Designing a minibinder for a Haloferax output domain

The target is a halobacterial output domain-containing protein from Haloferax, possibly a single domain of it: MDDPLDNGAGSVVTTSVNRYEEVAVAVTSAIATATEHSPLDLPPLAEVGVDPEALDLLFGSSADPSRNLTFHYAGYLVSLFGDGTLTVDHVDE

The starting binder has 85 residues: SDEEEAEKAIEAMILLLKAALKDGKAPITLTLEARVGGRELFLTIDYRPESTSPEEVRAEIRLFETLKEYARRIREAKEKKEKNN

Modelled complex:
Amino acid sequence: MDDPLDNGAGSVVTTSVNRYEEVAVAVTSAIATATEHSPLDLPPLAEVGVDPEALDLLFGSSADPSRNLTFHYAGYLVSLFGDGTLTVDHVDE
Amino acid sequence: SDEEEAEKAIEAMILLLKAALKDGKAPITLTLEARVGGRELFLTIDYRPESTSPEEVRAEIRLFETLKEYARRIREAKEKKEKNN
């Protein structure tokens, strides 16, 4: 059963952006993990108003941990932090 | 340098605003601190597609473009001074 698969874990993915990986790839991989879908099934980030170049400028290297970007993507709430942390949560309704 | 990092962050803010102006259908929130000319600046975007008008977005873009230029001028002045020593 599922003991609910980790109710918290099923609703949250926490990972770190790899310094040698584009940030947009890290985001789509995290969403694919959370949804168990292929990253190829996700819309491009640019179609939801998030420029992938901006992500790399903000989070492609270490920055102040108080830096935070939050946006909705693929039905999830994505948060990026200056220390490289990336979280994926369900959007509250 | 502080100004170089600020320029990168501000450029990213401009890119996010331009993308929101073109195709923004979902909210975006960004907060960050930047240092320019020895001053700490607290910079934010709070884009809400249902309430943030295109005119507000364009005004923010102009503001951040001006701030980026200011940071660039300070960085270049510092670099020129370092080379003249």

The target site combines a helical region, carrying nonpolar A54, L57 and L58, with a strand running from N68 to H72. Nearby loops supply acidic D51 and D64. The binder lays its first helix against the helical region and pairs its first strand with the target's strand.

All structures and outcomes here are predictions, with no affinity measurements behind them. Each candidate mutates the baseline, meaning the best binder so far.

Problem: What happens with K to A at position 8, A to S at 26, and T to Q at both 29 and 31?

Solution: The candidate ranks about the same, so the baseline stays. The binder adopts another pose, where these positions give up their packing against target L57 and H72 and their backbone hydrogen bonds to T70 and N68. These losses do not explain the unchanged rank.

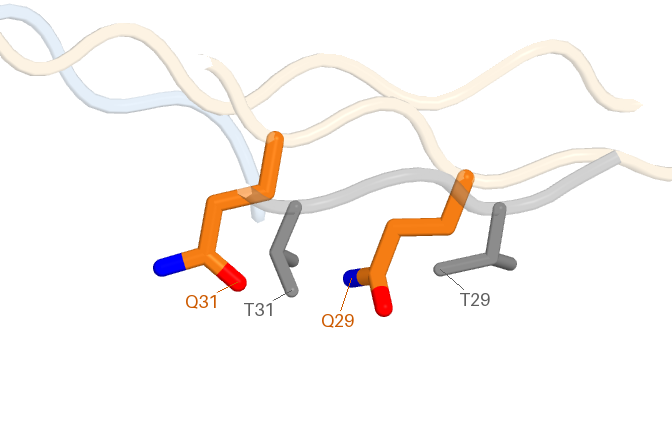
T to Q at 29 and 31, with the old binder overlaid on the new pose, old side chains gray, new ones orange, and target residues, otherwise blue, too distant to draw. These views use one predicted model apiece and draw its polar contacts as dashes; a bond that most other predictions lack is treated as absent in the text.

Problem: How does the binder respond to L to I at position 16 and E to S at 33?

Solution: The pair is predicted to be tolerated, with no gain, and is not kept. I16 still meets target A54 but loses V50, while S33 removes a negative charge near target D64. Lost packing and eased repulsion may cancel out.

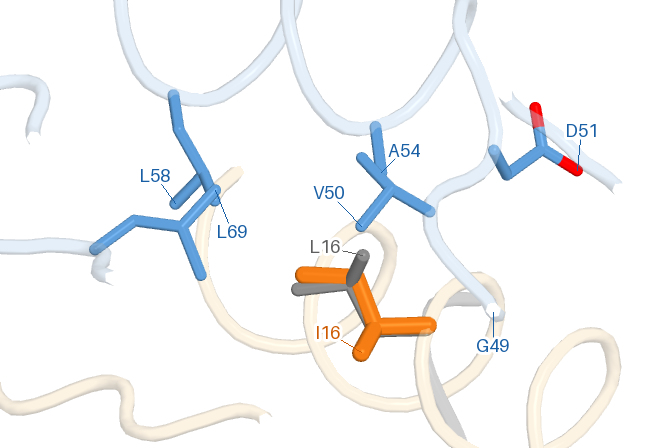
L to I at 16, near target V50, A54 and L58.

Problem: What follows from A to S at position 19 and S to T at binder position 53?

Solution: The modelled interaction gets stronger, and this becomes the baseline. A19 simply rests against target G49, whereas S19 also hydrogen bonds to the backbone of G49 and V50 and touches D51. Binder T53 makes no lasting contact, so the new hydroxyl at 19 is the likelier cause.

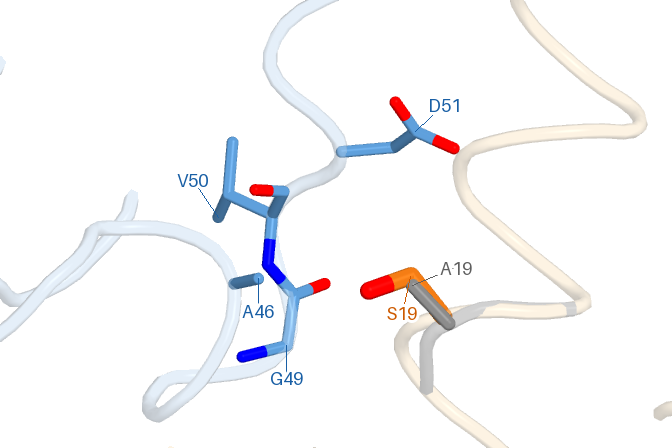
A to S at 19, with target A46, G49, V50 and D51.

Problem: How do A to G at position 20 and L to D at 30 fare?

Solution: They rank far worse, with no reliable pose. A20 only grazes target G49, but L30 sits against target L58 and L69. Burying a charge between those leucines is probably costly, and glycine may loosen the binder's helix.

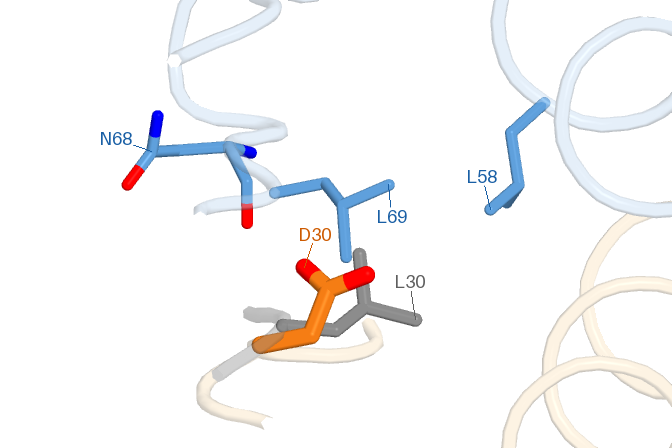
L to D at 30, placed on the earlier pose beside target L58, N68 and L69.

Problem: What comes of A to Y at position 9, A to I at 12, L to R at 15 and T to V at 29?

Solution: The set is predicted to be very damaging, and the binder cannot be placed with confidence. In the baseline, A9 and A12 face target L58, so larger side chains may crowd it. R15 puts a charge where leucine meets target A54, and V29 lacks threonine's hydroxyl for bonding to target T70.

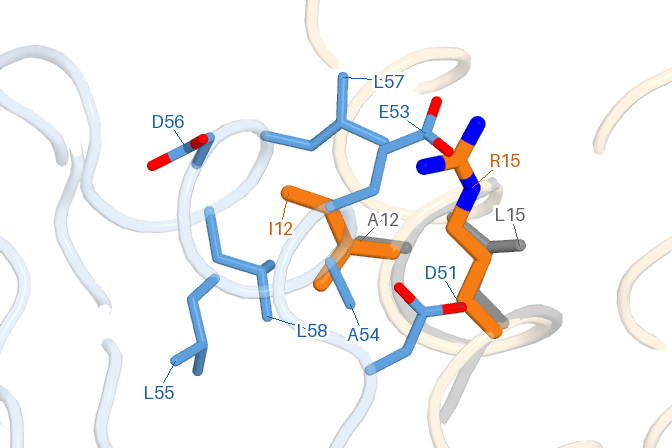
L to R at 15 and A to I at 12, on the earlier pose near target D51, E53, A54, L57 and L58.

Problem: What if the helix takes A to F at position 9, A to G at 12, L to A at 15 and L to V at 16?

Solution: Predicted binding is much worse. The pose changes and none of the four holds a contact. Trimming positions 12, 15 and 16 plausibly removes the surface that covers target A54, though bulky F9 could also interfere.

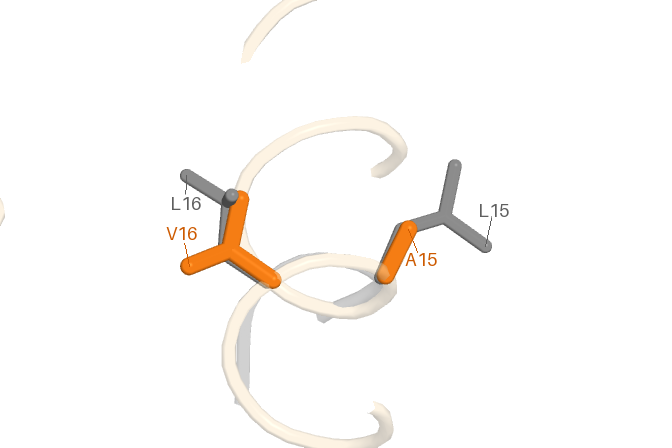
L to V at 16 and L to A at 15, with the old binder overlaid on the new pose and no target residue in range.

Problem: Where do L to M at position 16, A to I at 26, L to A at 30 and E to R at 33 lead?

Solution: They are computed to be highly unfavorable, and no trustworthy pose emerges. Arginine might suit target D64, but alanine probably cannot fill the space L30 occupies against target L58 and L69. Packing at target V50 and H72 may suffer too.

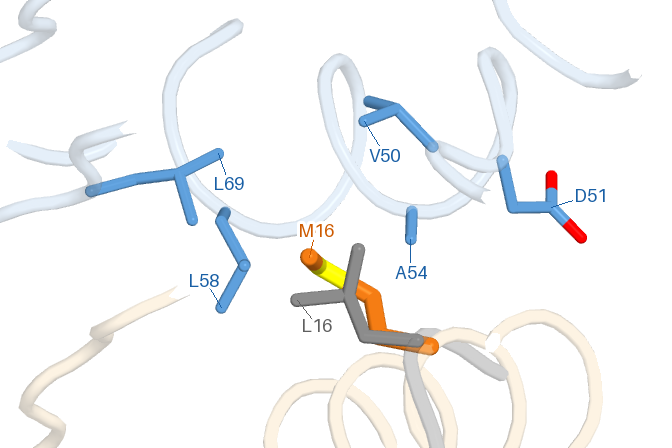
L to M at 16, among target V50, A54, L58 and L69.

Problem: What is the effect of E to Q at position 11 and I to Y at 28?

Solution: The modelled interaction gets weaker. Q11 keeps the contact with target L57, and Y28 presses against target L69 and F71, which I28 only brushes. However, binder S19 and T29 lose hydrogen bonds to target V50 and T70, suggesting that the ring displaces its neighbors.

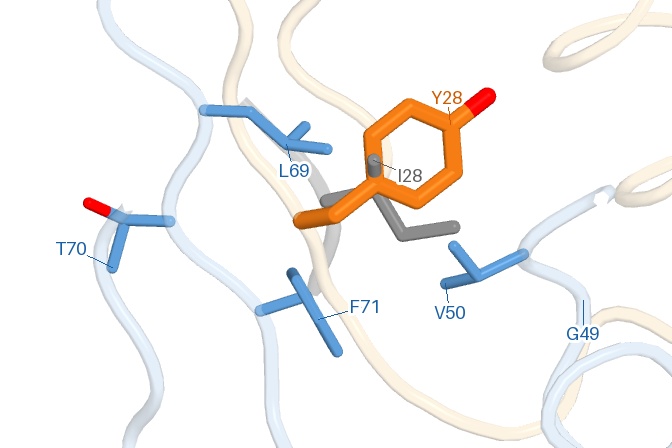
I to Y at 28, with target V50, L69, T70 and F71.

Problem: How does a candidate rank with E to A at position 4, D to N at 23, T to D at 29 and E to I at 33?

Solution: It ranks far worse. Position 4 stays off the interface, and I33 skims target D64. New contacts include a bond from N23 to the backbone of target A46, but D29 keeps only its backbone bond to target T70, and binder S19 loses its bonds to target G49 and V50. The losses seem to outweigh the gains.

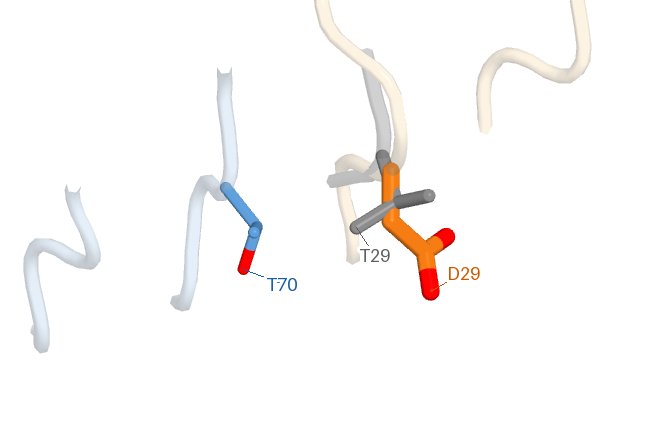
T to D at 29, beside target T70.

Problem: What about K to A at position 8, E to Q at 11, T to I at 29 and L to F at 32?

Solution: This candidate is predicted to bind much worse and has no dependable pose. Positions 8 and 11 previously border target L57. Isoleucine cannot offer target T70 a side-chain hydrogen bond, and phenylalanine may fit poorly where L32 meets target R67.

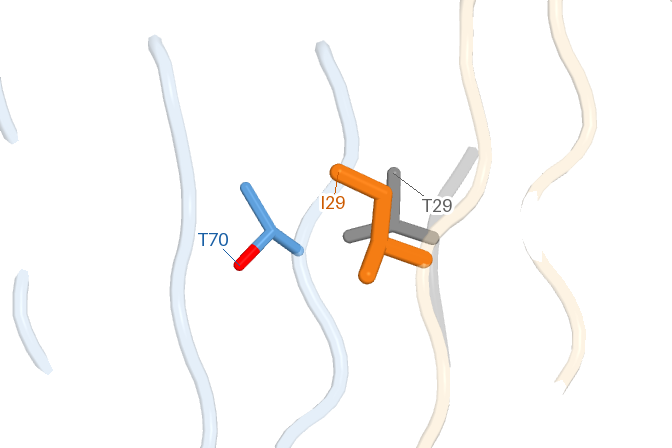
T to I at 29, next to target T70.

Problem: What results from G to N at position 24 and L to F at 30?

Solution: The ranking falls sharply, and the binder's placement is uncertain. A rigid ring may not fit against target L58 and L69 as leucine does. Alternatively, the binder loop near target V48 may need glycine's flexibility.

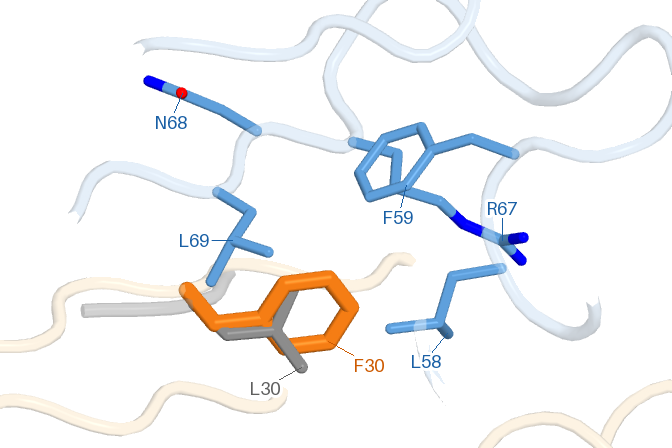
L to F at 30, with target L58, F59 and L69.

Problem: How do K to R at position 8, E to D at 11, A to N at 20 and I to R at 28 play out?

Solution: The modelled interaction gets much weaker. The binder shifts, leaving all four positions without stable contacts. I28 lies near nonpolar target V50, L69 and F71 in the baseline, a setting that probably disfavors arginine.

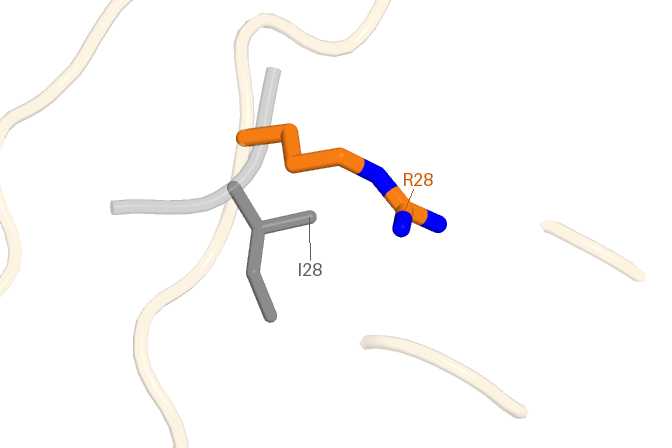
I to R at 28, with the old binder overlaid on the new pose and no target residue nearby.

Problem: What do L to E at position 15, D to S at 23, T to Q at 29 and E to P at 33 produce?

Solution: The combination is computed to be strongly unfavorable. S23 bonds to the backbone of target A46, Q29 stays paired with target T70, and P33 gains packing. Yet E15 trades leucine's packing for likely repulsion from target D51, and binder E11, L16 and S19 also lose contacts.

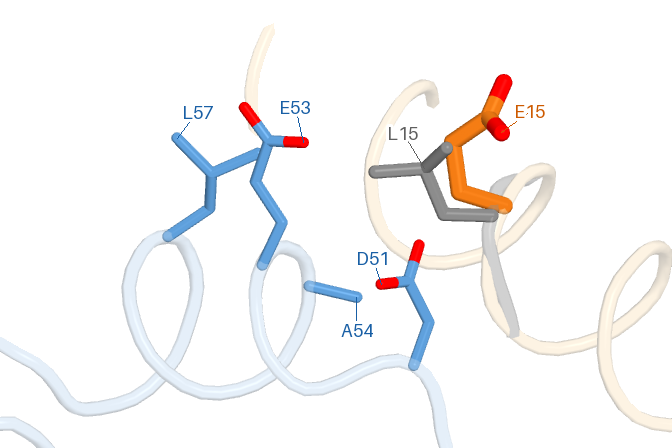
L to E at 15, facing target D51, E53, A54 and L57.

Problem: What happens when the strand takes L to A at position 30 and L to M at 32?

Solution: The pair is predicted to be severely damaging. A30 retains target L69 but no longer reaches L58. M32 picks up that leucine and binder T31 gains a bond to target N68, while binder T29 loses one to T70. Reaching L58 from another position apparently does not compensate.

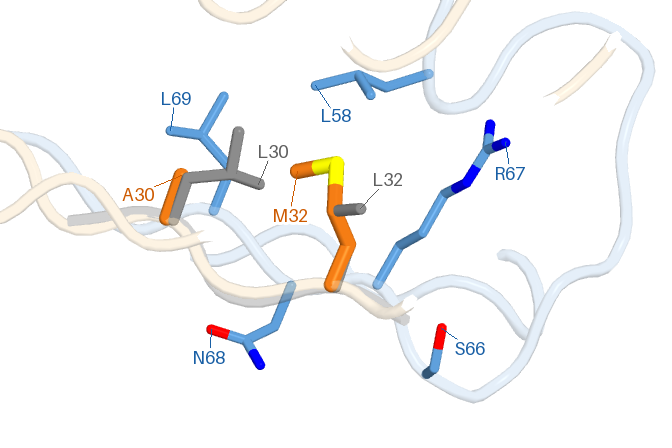
L to A at 30 and L to M at 32, with target L58, R67, N68 and L69.

Problem: How do A to G at position 12, A to I at 20, A to K at 26 and E to I at 33 fare?

Solution: The candidate ranks better and becomes the baseline. I33 removes a like charge near target D64, which now forms a salt bridge with binder R35. K26 still lies against target H72, and the backbone of binder P27 gains a bond to it. I20 only grazes target G49, while binder S19 adds a bond to the backbone of target D51. These gains appear to outweigh lighter packing from G12, L15 and L16 and a bond lost by T29, but no single mutation can take the credit.

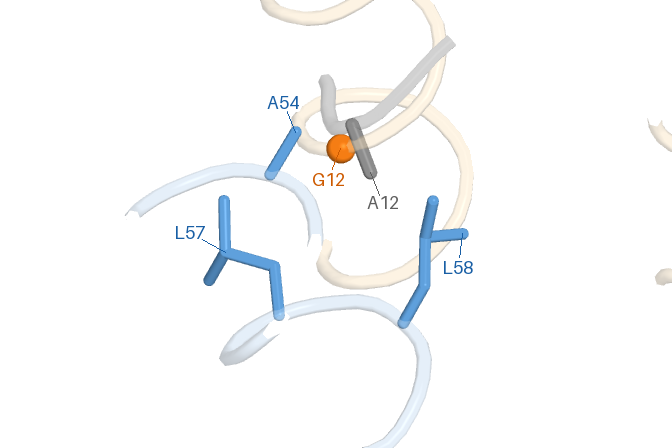
A to G at 12, opposite target A54, L57 and L58.

Problem: What follows from G to E at position 12, L to I at 16, T to L at 31 and L to F at 32?

Solution: Predicted binding is far worse. In the altered pose, these positions lose their contacts, including those with target V50, N68 and R67. Glutamate may be too large and polar to face target A54, L57 and L58.

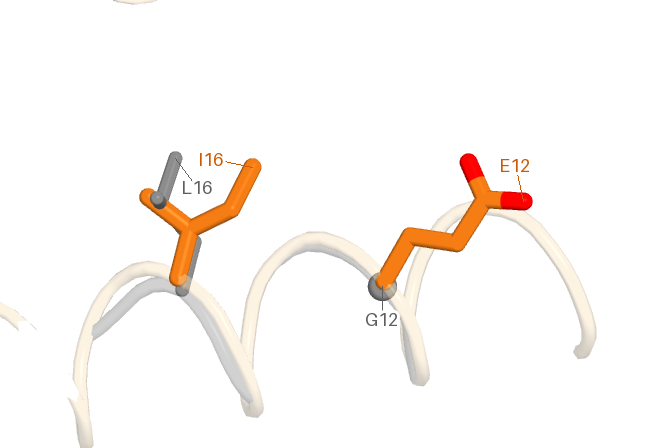
L to I at 16 and G to E at 12, with the old binder overlaid on the new pose and no target residue close enough to draw.

The best design carries G12, S19, I20, K26, I33 and T53, ranks better than the start, and has a confidently predicted interface: SDEEEAEKAIEGMILLLKSILKDGKKPITLTLIARVGGRELFLTIDYRPESTTPEEVRAEIRLFETLKEYARRIREAKEKKEKNN

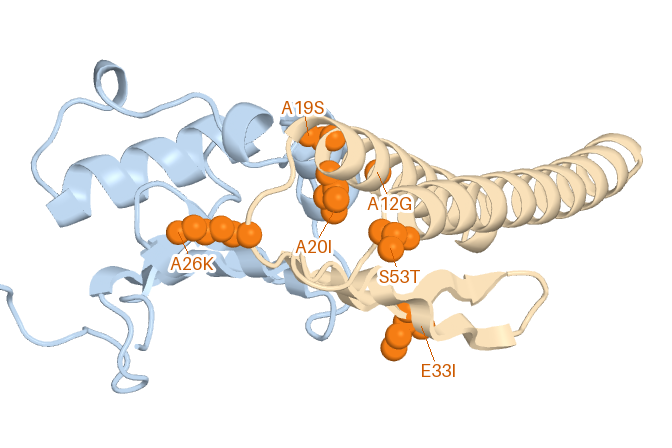
The final complex, with the target pale blue, the binder pale orange and side chains that differ from the start as orange spheres.

On the binder's helix, the predictions favor a small residue at 12, leucines at 15 and 16 against target A54 and V50, and serine at 19 to bond with the target backbone from G49 to D51. Binder positions 8 and 11 cover target L57, and 26 and 27 cover target H72. On the strand, they favor threonines at 29 and 31 paired with target T70 and N68, leucine at 30 against target L58 and L69, and leucine at 32 against target R67. An uncharged residue at 33 may help binder R35 reach target D64, though it does not guarantee a gain.

Because the mutations come in groups, what to avoid is inferred. The predictions disfavor replacing L30, placing a charge at 15, and adding bulk or charge at 12 or 28.